Nanobody design against a PqqD family protein

The target is a PqqD family protein from unclassified Bacteroidota, possibly a single domain of it: MKSDYLNNDVIQRNPKLLSSQIDGETIMMNMHDGNYYGLNEIASRIWEVIEKPVEFNQLVETLLSEFDVEQETCTKDVSLFLKQLEQKKLIIVTNQNG

The starting nanobody, numbered sequentially like the target rather than by an antibody scheme: QVQLVESGGGLVQAGGSLRLSCAASGSISNILAMGWYRQAPGKERELVAAIFSGGSTIYADSVKGRFTISRDNAKNTVYLQMNSLKPEDTAVYYCNFNLRRGRGGLSETKAYWGKGTPVTVSS

Structure prediction before any mutation:
Amino acid sequence: MKSDYLNNDVIQRNPKLLSSQIDGETIMMNMHDGNYYGLNEIASRIWEVIEKPVEFNQLVETLLSEFDVEQETCTKDVSLFLKQLEQKKLIIVTNQNG
Amino acid sequence: QVQLVESGGGLVQAGGSLRLSCAASGSISNILAMGWYRQAPGKERELVAAIFSGGSTIYADSVKGRFTISRDNAKNTVYLQMNSLKPEDTAVYYCNFNLRRGRGGLSETKAYWGKGTPVTVSS
Repeated sequence: MKSDYLNNDVIQRNPKLLSSQIDGETIMMNMHDGNYYGLNEIASRIWEVIEKPVEFNQLVETLLSEFDVEQETCTKDVSLFLKQLEQKKLIIVTNQNG
Repeated sequence: QVQLVESGGGLVQAGGSLRLSCAASGSISNILAMGWYRQAPGKERELVAAIFSGGSTIYADSVKGRFTISRDNAKNTVYLQMNSLKPEDTAVYYCNFNLRRGRGGLSETKAYWGKGTPVTVSS
């Protein structure tokens, strides 16, 4: 099944969010509405990699070099996670095909 | 259902101190963060301080060095010691608890809010 993200889609953090390493966990928060989000270890690494805008294929390649995981599994898991972030407006995705 | 009860607000002269308390009642588990927000008339609500389950704290720049957040985990209570108060600190102060929901790569929280306790700092 194909990913919803194209290889050259650019993934970047929403610049209006605060994030920090707190007690070994990445915590994201909106300083006005009191909503908090936590990230597990792999999700925290994804968040770190997208500190600067990166293309989707570069994100996947970076994770494959750092974790013992099959490419198809990595792509699917990253895509699912990015969809969650996008739905919560924690990231901005720029589609290069449009 | 979780209910949060704030206390300790009031009127104080500039330079004075107040200690806010917020106790949670009901069934509480999986606390990620407890904190204080404030809202002055006509302004957006803003973070004042938060304390996380592991003990780490964050503060708004405007209160660093003057305010101290602390907690009593056994009582599910969070405190805000406010020293060297300024008229700019005048606001309604709200306590906020965030409880974790679910597991996975992205953990969301359920936010609970108190009704607020007014703080007025006169010059």

All structures and effects on binding here are computational predictions, and none has been measured.

The first trial makes S53A, L106Q and E108G in the starting nanobody, which serves as the template (the best design so far). In CDR2, S53 grazes target D23. In CDR3, L106 rests against target Y37, Q84, L85 and L90, while E108 lies against target Y37 and forms a salt bridge with K88. The variant is a poorer predicted binder and is dropped. It cannot be placed reliably on the target, plausibly because a hydrophobic contact and a charge pair go at once.

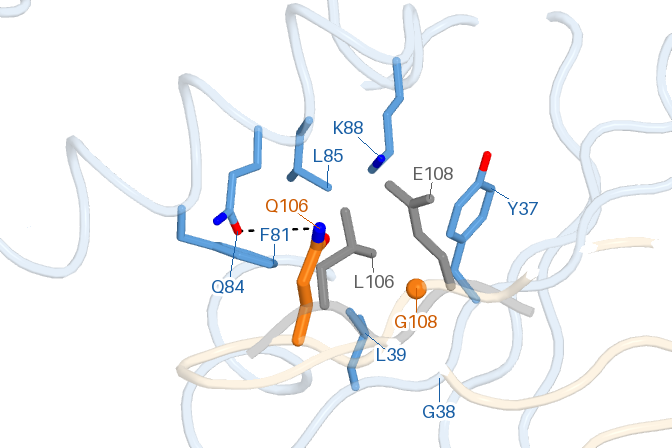
L106Q and E108G near target Y37, L85 and K88, with old side chains gray, new ones orange and target residues blue. These views use one predicted model apiece and draw its polar contacts as dashes; only those that persist from model to model count as bonds in the text.

Trial 2 combines G54P, L106K and T109V. The G54 backbone hydrogen-bonds to target D23, L106 occupies the patch around target L85, and T109 touches target Y36 and bonds to its backbone. A large predicted loss follows, with no dependable pose. Proline has no backbone NH, lysine brings charge to a largely nonpolar patch, and valine lacks a hydroxyl, so any could be responsible.

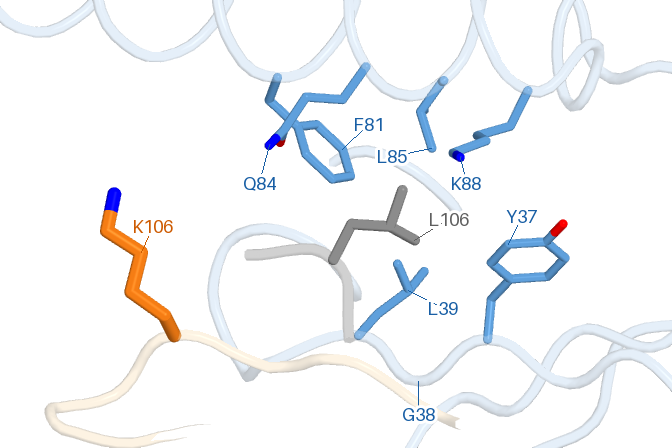
L106K laid onto the template's pose, near target Y37, L85 and K88.

Trial 3 makes S56D, G105I and S107K. S56 in CDR2 hydrogen-bonds to target D23, while G105 and S107 pair backbone to backbone with target N40 and G38. Predicted binding is essentially unchanged, and the template stays. K107 keeps its backbone bond and I105 reaches target F81, but the bonds to D23 and N40 disappear and binder E108 no longer lies against target K88. Gains and losses may cancel.

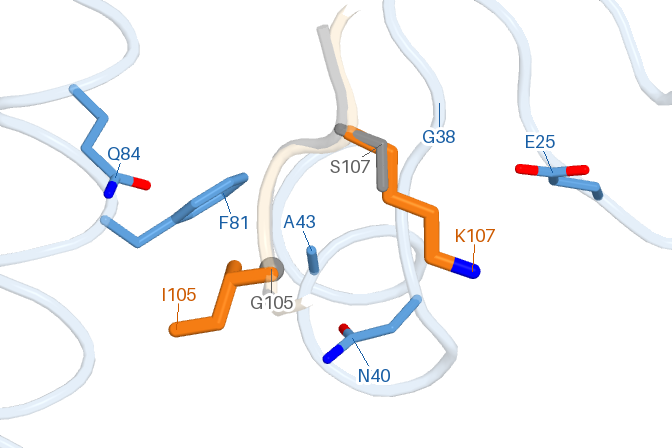
G105I and S107K near target G38, N40 and F81.

Trial 4 pairs S56A with T109R, at the residues that bond to target D23 and the target Y36 backbone. This is a much poorer predicted binder, and its placement is uncertain. Since the preceding trial tolerates losing the D23 bond, suspicion falls more on the long arginine, which may crowd the backbone contact.

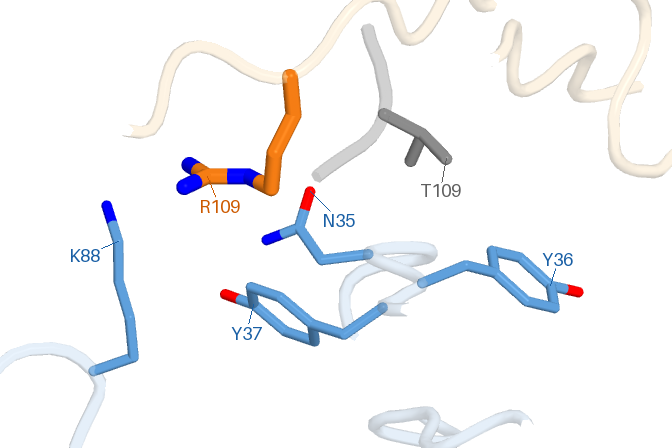
T109R laid onto the template's pose, near target N35, Y36 and Y37.

Trial 5 tests F52L and N96Q. F52 in CDR2 covers target I22, I27, M29 and Y36, whereas N96 at the base of CDR3 only brushes target G34 and Y36. The outcome is a predicted loss, without a settled pose. Leucine may cover this broad hydrophobic surface less well than a ring, though the glutamine could also contribute.

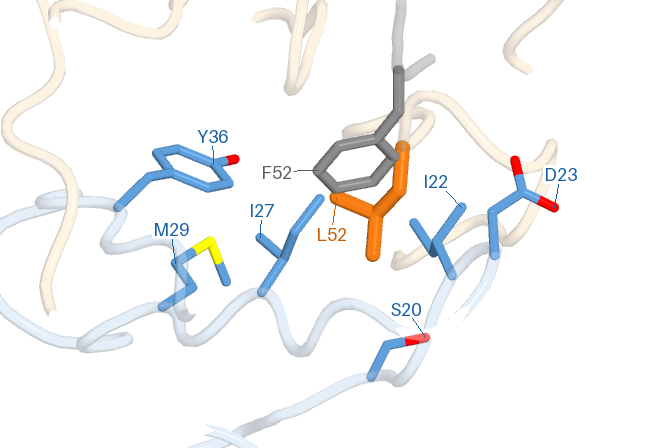
F52L near target I22, I27, M29 and Y36.

Trial 6 introduces G54A, G104A and S107A. G54 and S107 make backbone bonds to target D23 and G38, and G104 skims target N40. The variant is a poorer predicted binder with no reliable placement. Alanine can in principle keep those bonds, so the loops may depend on conformations that glycine adopts more easily.

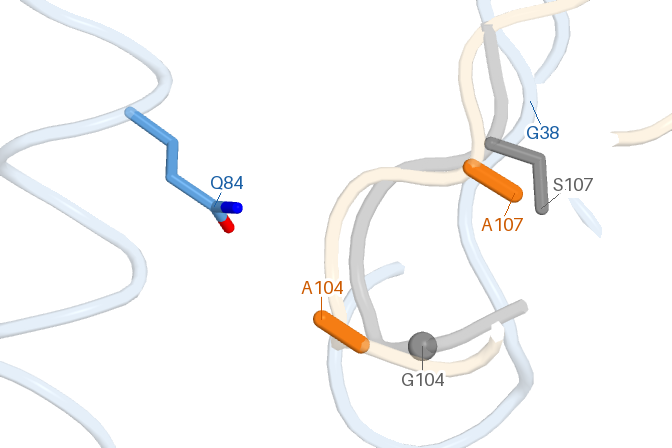
S107A and G104A near target G38 and Q84.

Trial 7 changes CDR3 with G102N and R103S, where neither old residue has a lasting contact with the target. The result is a predicted gain, and the variant becomes the template. The new residues make no steady contact either, so the interface offers no explanation, although loop shape might matter.

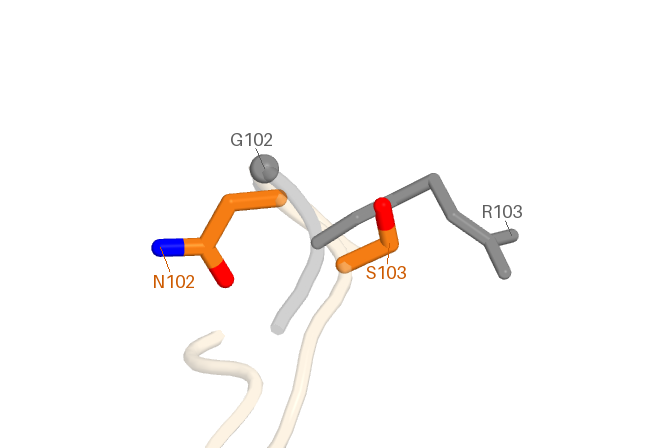
G102N and R103S, with no target residue close enough to draw.

Trial 8 makes A33M, R100K and S107H. A33 in CDR1 sits against target Y36, R100 in CDR3 forms a salt bridge with target E25, and S107 bonds to the target G38 backbone. The predicted loss is large, and no clear pose emerges. Lysine preserves the charge but shortens the reach, while methionine and histidine may be too bulky for their sites.

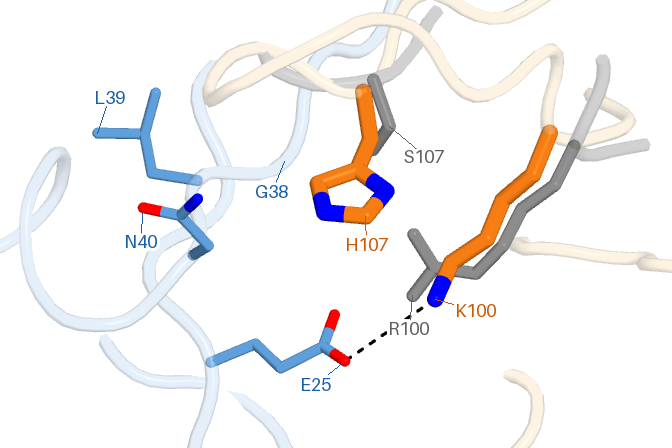
S107H and R100K near target E25, G38 and N40.

Trial 9 brings together L32F, A33N and A111R. In CDR1, L32 touches target I27 and Y36, and A33 touches Y36; in CDR3, A111 has only slight contact with target G34 and N35. This is a much better predicted binder and is adopted as the template. F32 extends its contacts to target Y37 and G38, and N33 stays against Y36. R111 lies along target G34 and N35, hydrogen-bonding to N35 and the D33 backbone. Wider aromatic coverage and new polar bonds probably help, but the credit cannot be divided.

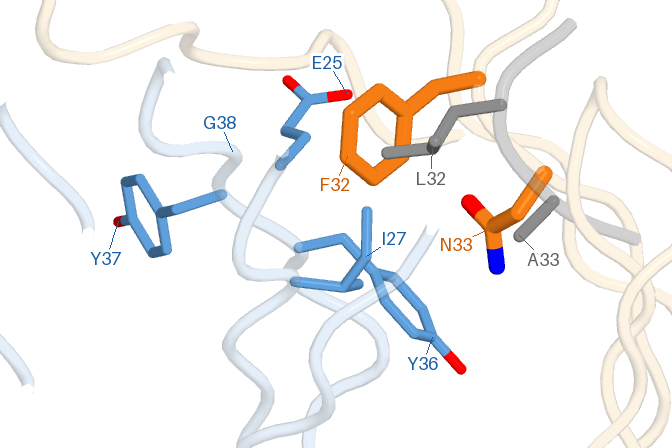
L32F and A33N near target I27, Y36, Y37 and G38.

Trial 10 combines N96E and S107H. N96 is at the edge of target G34 and Y36, and S107 lies against target G38, paired with its backbone. A large predicted loss results, with the pose unresolved. Histidine at 107 again accompanies a loss, suggesting that a ring fits poorly where flexible lysine is tolerated, though a partly buried charge at 96 could also hurt.

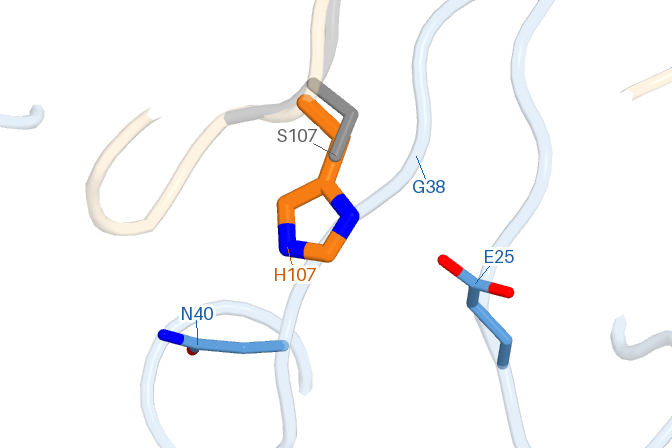
S107H near target E25, G38 and N40.

Trial 11 tests S56W, G105T and R111H. S56 now touches target I22, G105 pairs with the target N40 backbone, and R111 bonds to target D33 and N35. The variant is a far poorer predicted binder and has no trustworthy pose. Histidine probably cannot reproduce arginine's reach, and the added bulk at 56 or 105 may contribute.

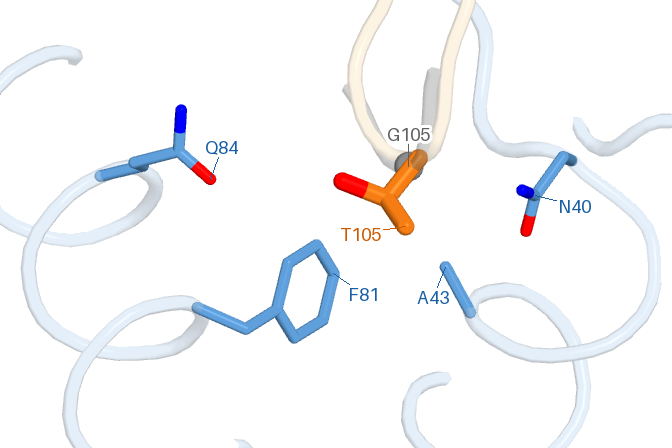
G105T near target N40, A43 and F81.

Trial 12 makes F32W and G105P. F32 spans target I27, Y36, Y37 and G38, and G105 bonds to the target N40 backbone. The predicted loss is large. Yet W32 touches the same residues, and P105 keeps the backbone bond and adds target F81. Elsewhere, binder E44 loses contact with target H32 and binder N98 loses its bond to target G34, suggesting that the larger ring or stiffer loop shifts the nanobody.

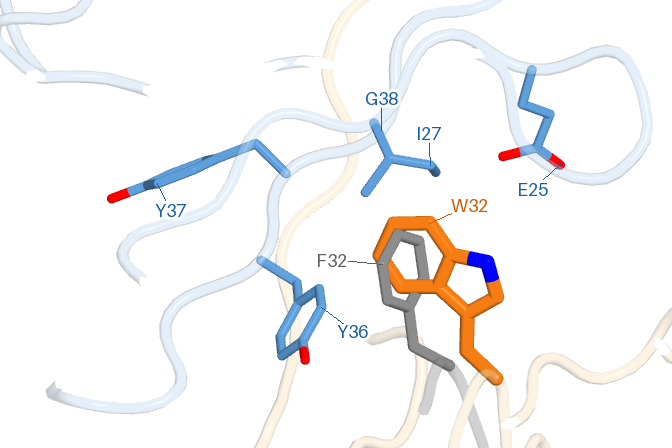
F32W near target I27, Y36, Y37 and G38.

Trial 13 pairs N33H with N98V. Both asparagines lie against target Y36, and N98 in CDR3 also bonds to the target G34 backbone. The result is a much poorer predicted binder whose position is uncertain. Valine cannot make that side-chain bond, and histidine may crowd Y36.

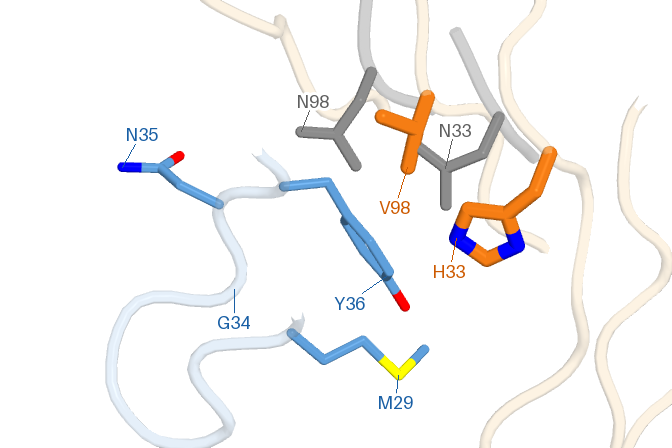
N98V and N33H near target G34, N35 and Y36.

Trial 14 makes R101L and S103R, the latter restoring the starting residue. Neither R101 nor S103 steadily touches the target. The variant is a better predicted binder and takes over as the template. L101 and R103 also lack lasting contacts, so the reason for the gain is unclear.

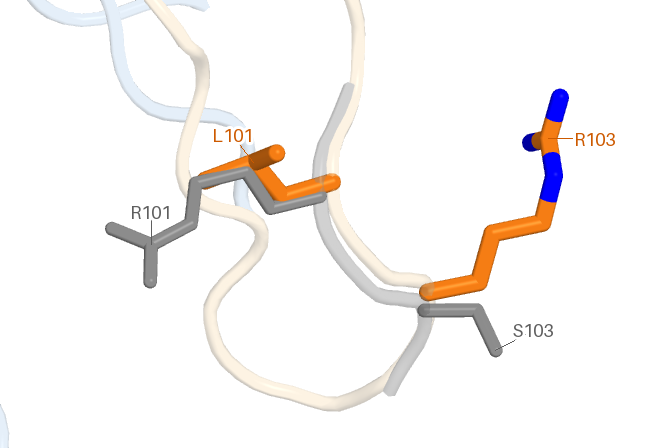
R101L and S103R, with no target residue near enough to show.

Trial 15 introduces S56T and E108Q. S56 now only grazes target I22, while E108 rests on target Y37 and forms the salt bridge with K88. The outcome is a predicted loss. T56 contacts target I22 and bonds to D23, and Q108 touches target Y37 and K88, hydrogen-bonding to the lysine. The added contacts apparently do not make up for the lost charge pair.

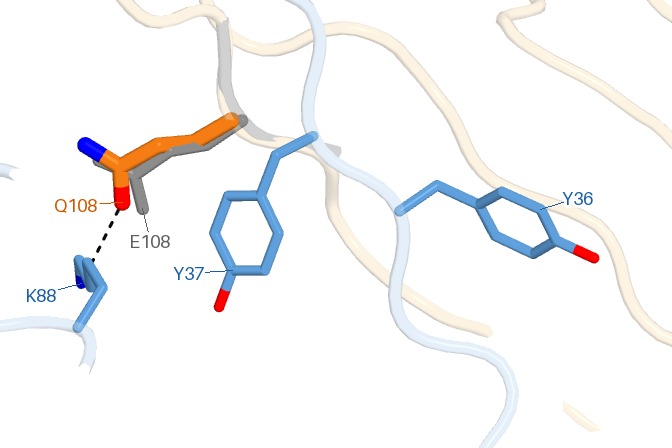
E108Q near target Y36, Y37 and K88.

Trial 16 combines N33L and G105D, at residues that touch target Y36 and the target N40 backbone. A large predicted loss follows, and the complex cannot be modelled with confidence. Leucine may fit poorly beside Y36, and aspartate would put a charge near target F81.

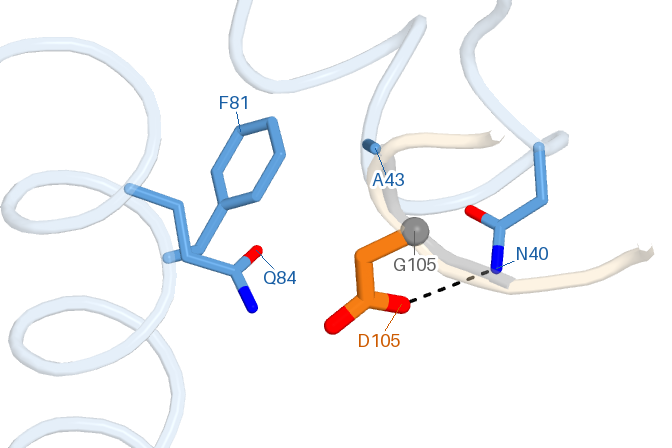
G105D near target N40, A43 and F81.

Trial 17 tests F52Y and G105Y. F52 covers target I22, I27 and Y36, and G105 holds its backbone bond to target N40. This is a far poorer predicted binder. Y105 keeps that bond and reaches target I42, A43 and F81, and binder R111 gains contacts with target G34 and Y36. However, Y52 and binder N33 both lose target Y36, and the nanobody's framework Y37 no longer rests on target H32 and G34. Extra contact at the edge seems to come at the expense of the centre.

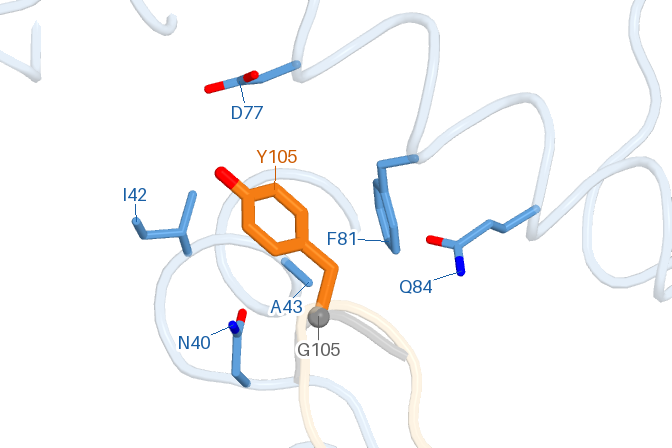
G105Y near target N40, I42, A43 and F81.

Trial 18 makes F52R, G105S and L106R. F52 lies over target I22, I27 and Y36, G105 pairs with target N40, and L106 touches target Y37, Q84 and L85. The predicted loss is large, with no credible pose. Placing charges on both hydrophobic patches is the likely cause.

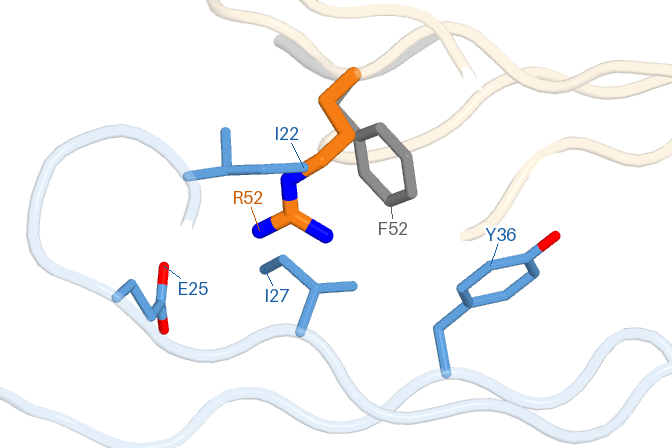
F52R laid onto the template's pose, near target I22, I27 and Y36.

Trial 19 combines N96F, R100N and R111L. N96 brushes target G34 and Y36, R100 pairs with target E25, and R111 bonds to target D33 and N35. The variant is a much poorer predicted binder and cannot be placed reliably. Losing both arginines' polar interactions is a plausible reason, as is crowding at 96.

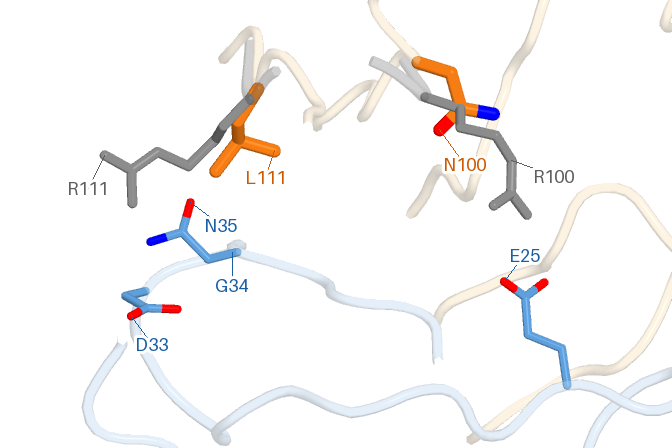
R111L and R100N laid onto the template's pose, near target E25, D33, G34 and N35.

The best design comes from trial 14 and carries L32F, A33N, R101L, G102N and A111R. It is a much better predicted binder than the starting nanobody, with a confidently modelled interface.

Its sequence is: QVQLVESGGGLVQAGGSLRLSCAASGSISNIFNMGWYRQAPGKERELVAAIFSGGSTIYADSVKGRFTISRDNAKNTVYLQMNSLKPEDTAVYYCNFNLRLNRGGLSETKRYWGKGTPVTVSS

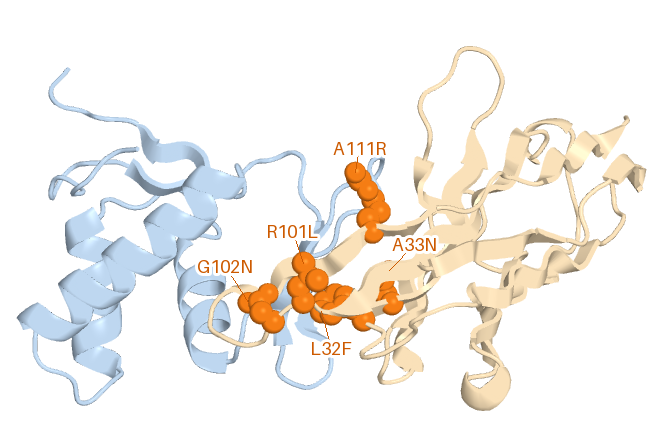
The final complex, with the target pale blue, the binder pale orange and side chains that differ from the start as orange spheres.

The predictions favor a binder that surrounds target Y36, with phenylalanines at binder positions 32 and 52 also covering target I27, and compact asparagines at 33 and 98. They favor hydrophobic L106 against target Y37 and L85, R100 opposite target E25, E108 opposite target K88, and R111 reaching target D33 and N35. Binder G105, S107 and T109 bond to the target backbone at N40, G38 and Y36, while framework Y37, E44, R45 and L47 hold the target loop around M31 and H32. Binder positions 101 to 103 offer room for predicted gains without direct contact.

Because every trial changes several residues, the cautions are inferences. The predictions disfavor charge or polarity at 52 and 106, bulk at 33, histidine at 107, and removal of either salt bridge or of R111. Glycine is the safest choice at 105, where no replacement accompanies a predicted gain, even when it adds contacts.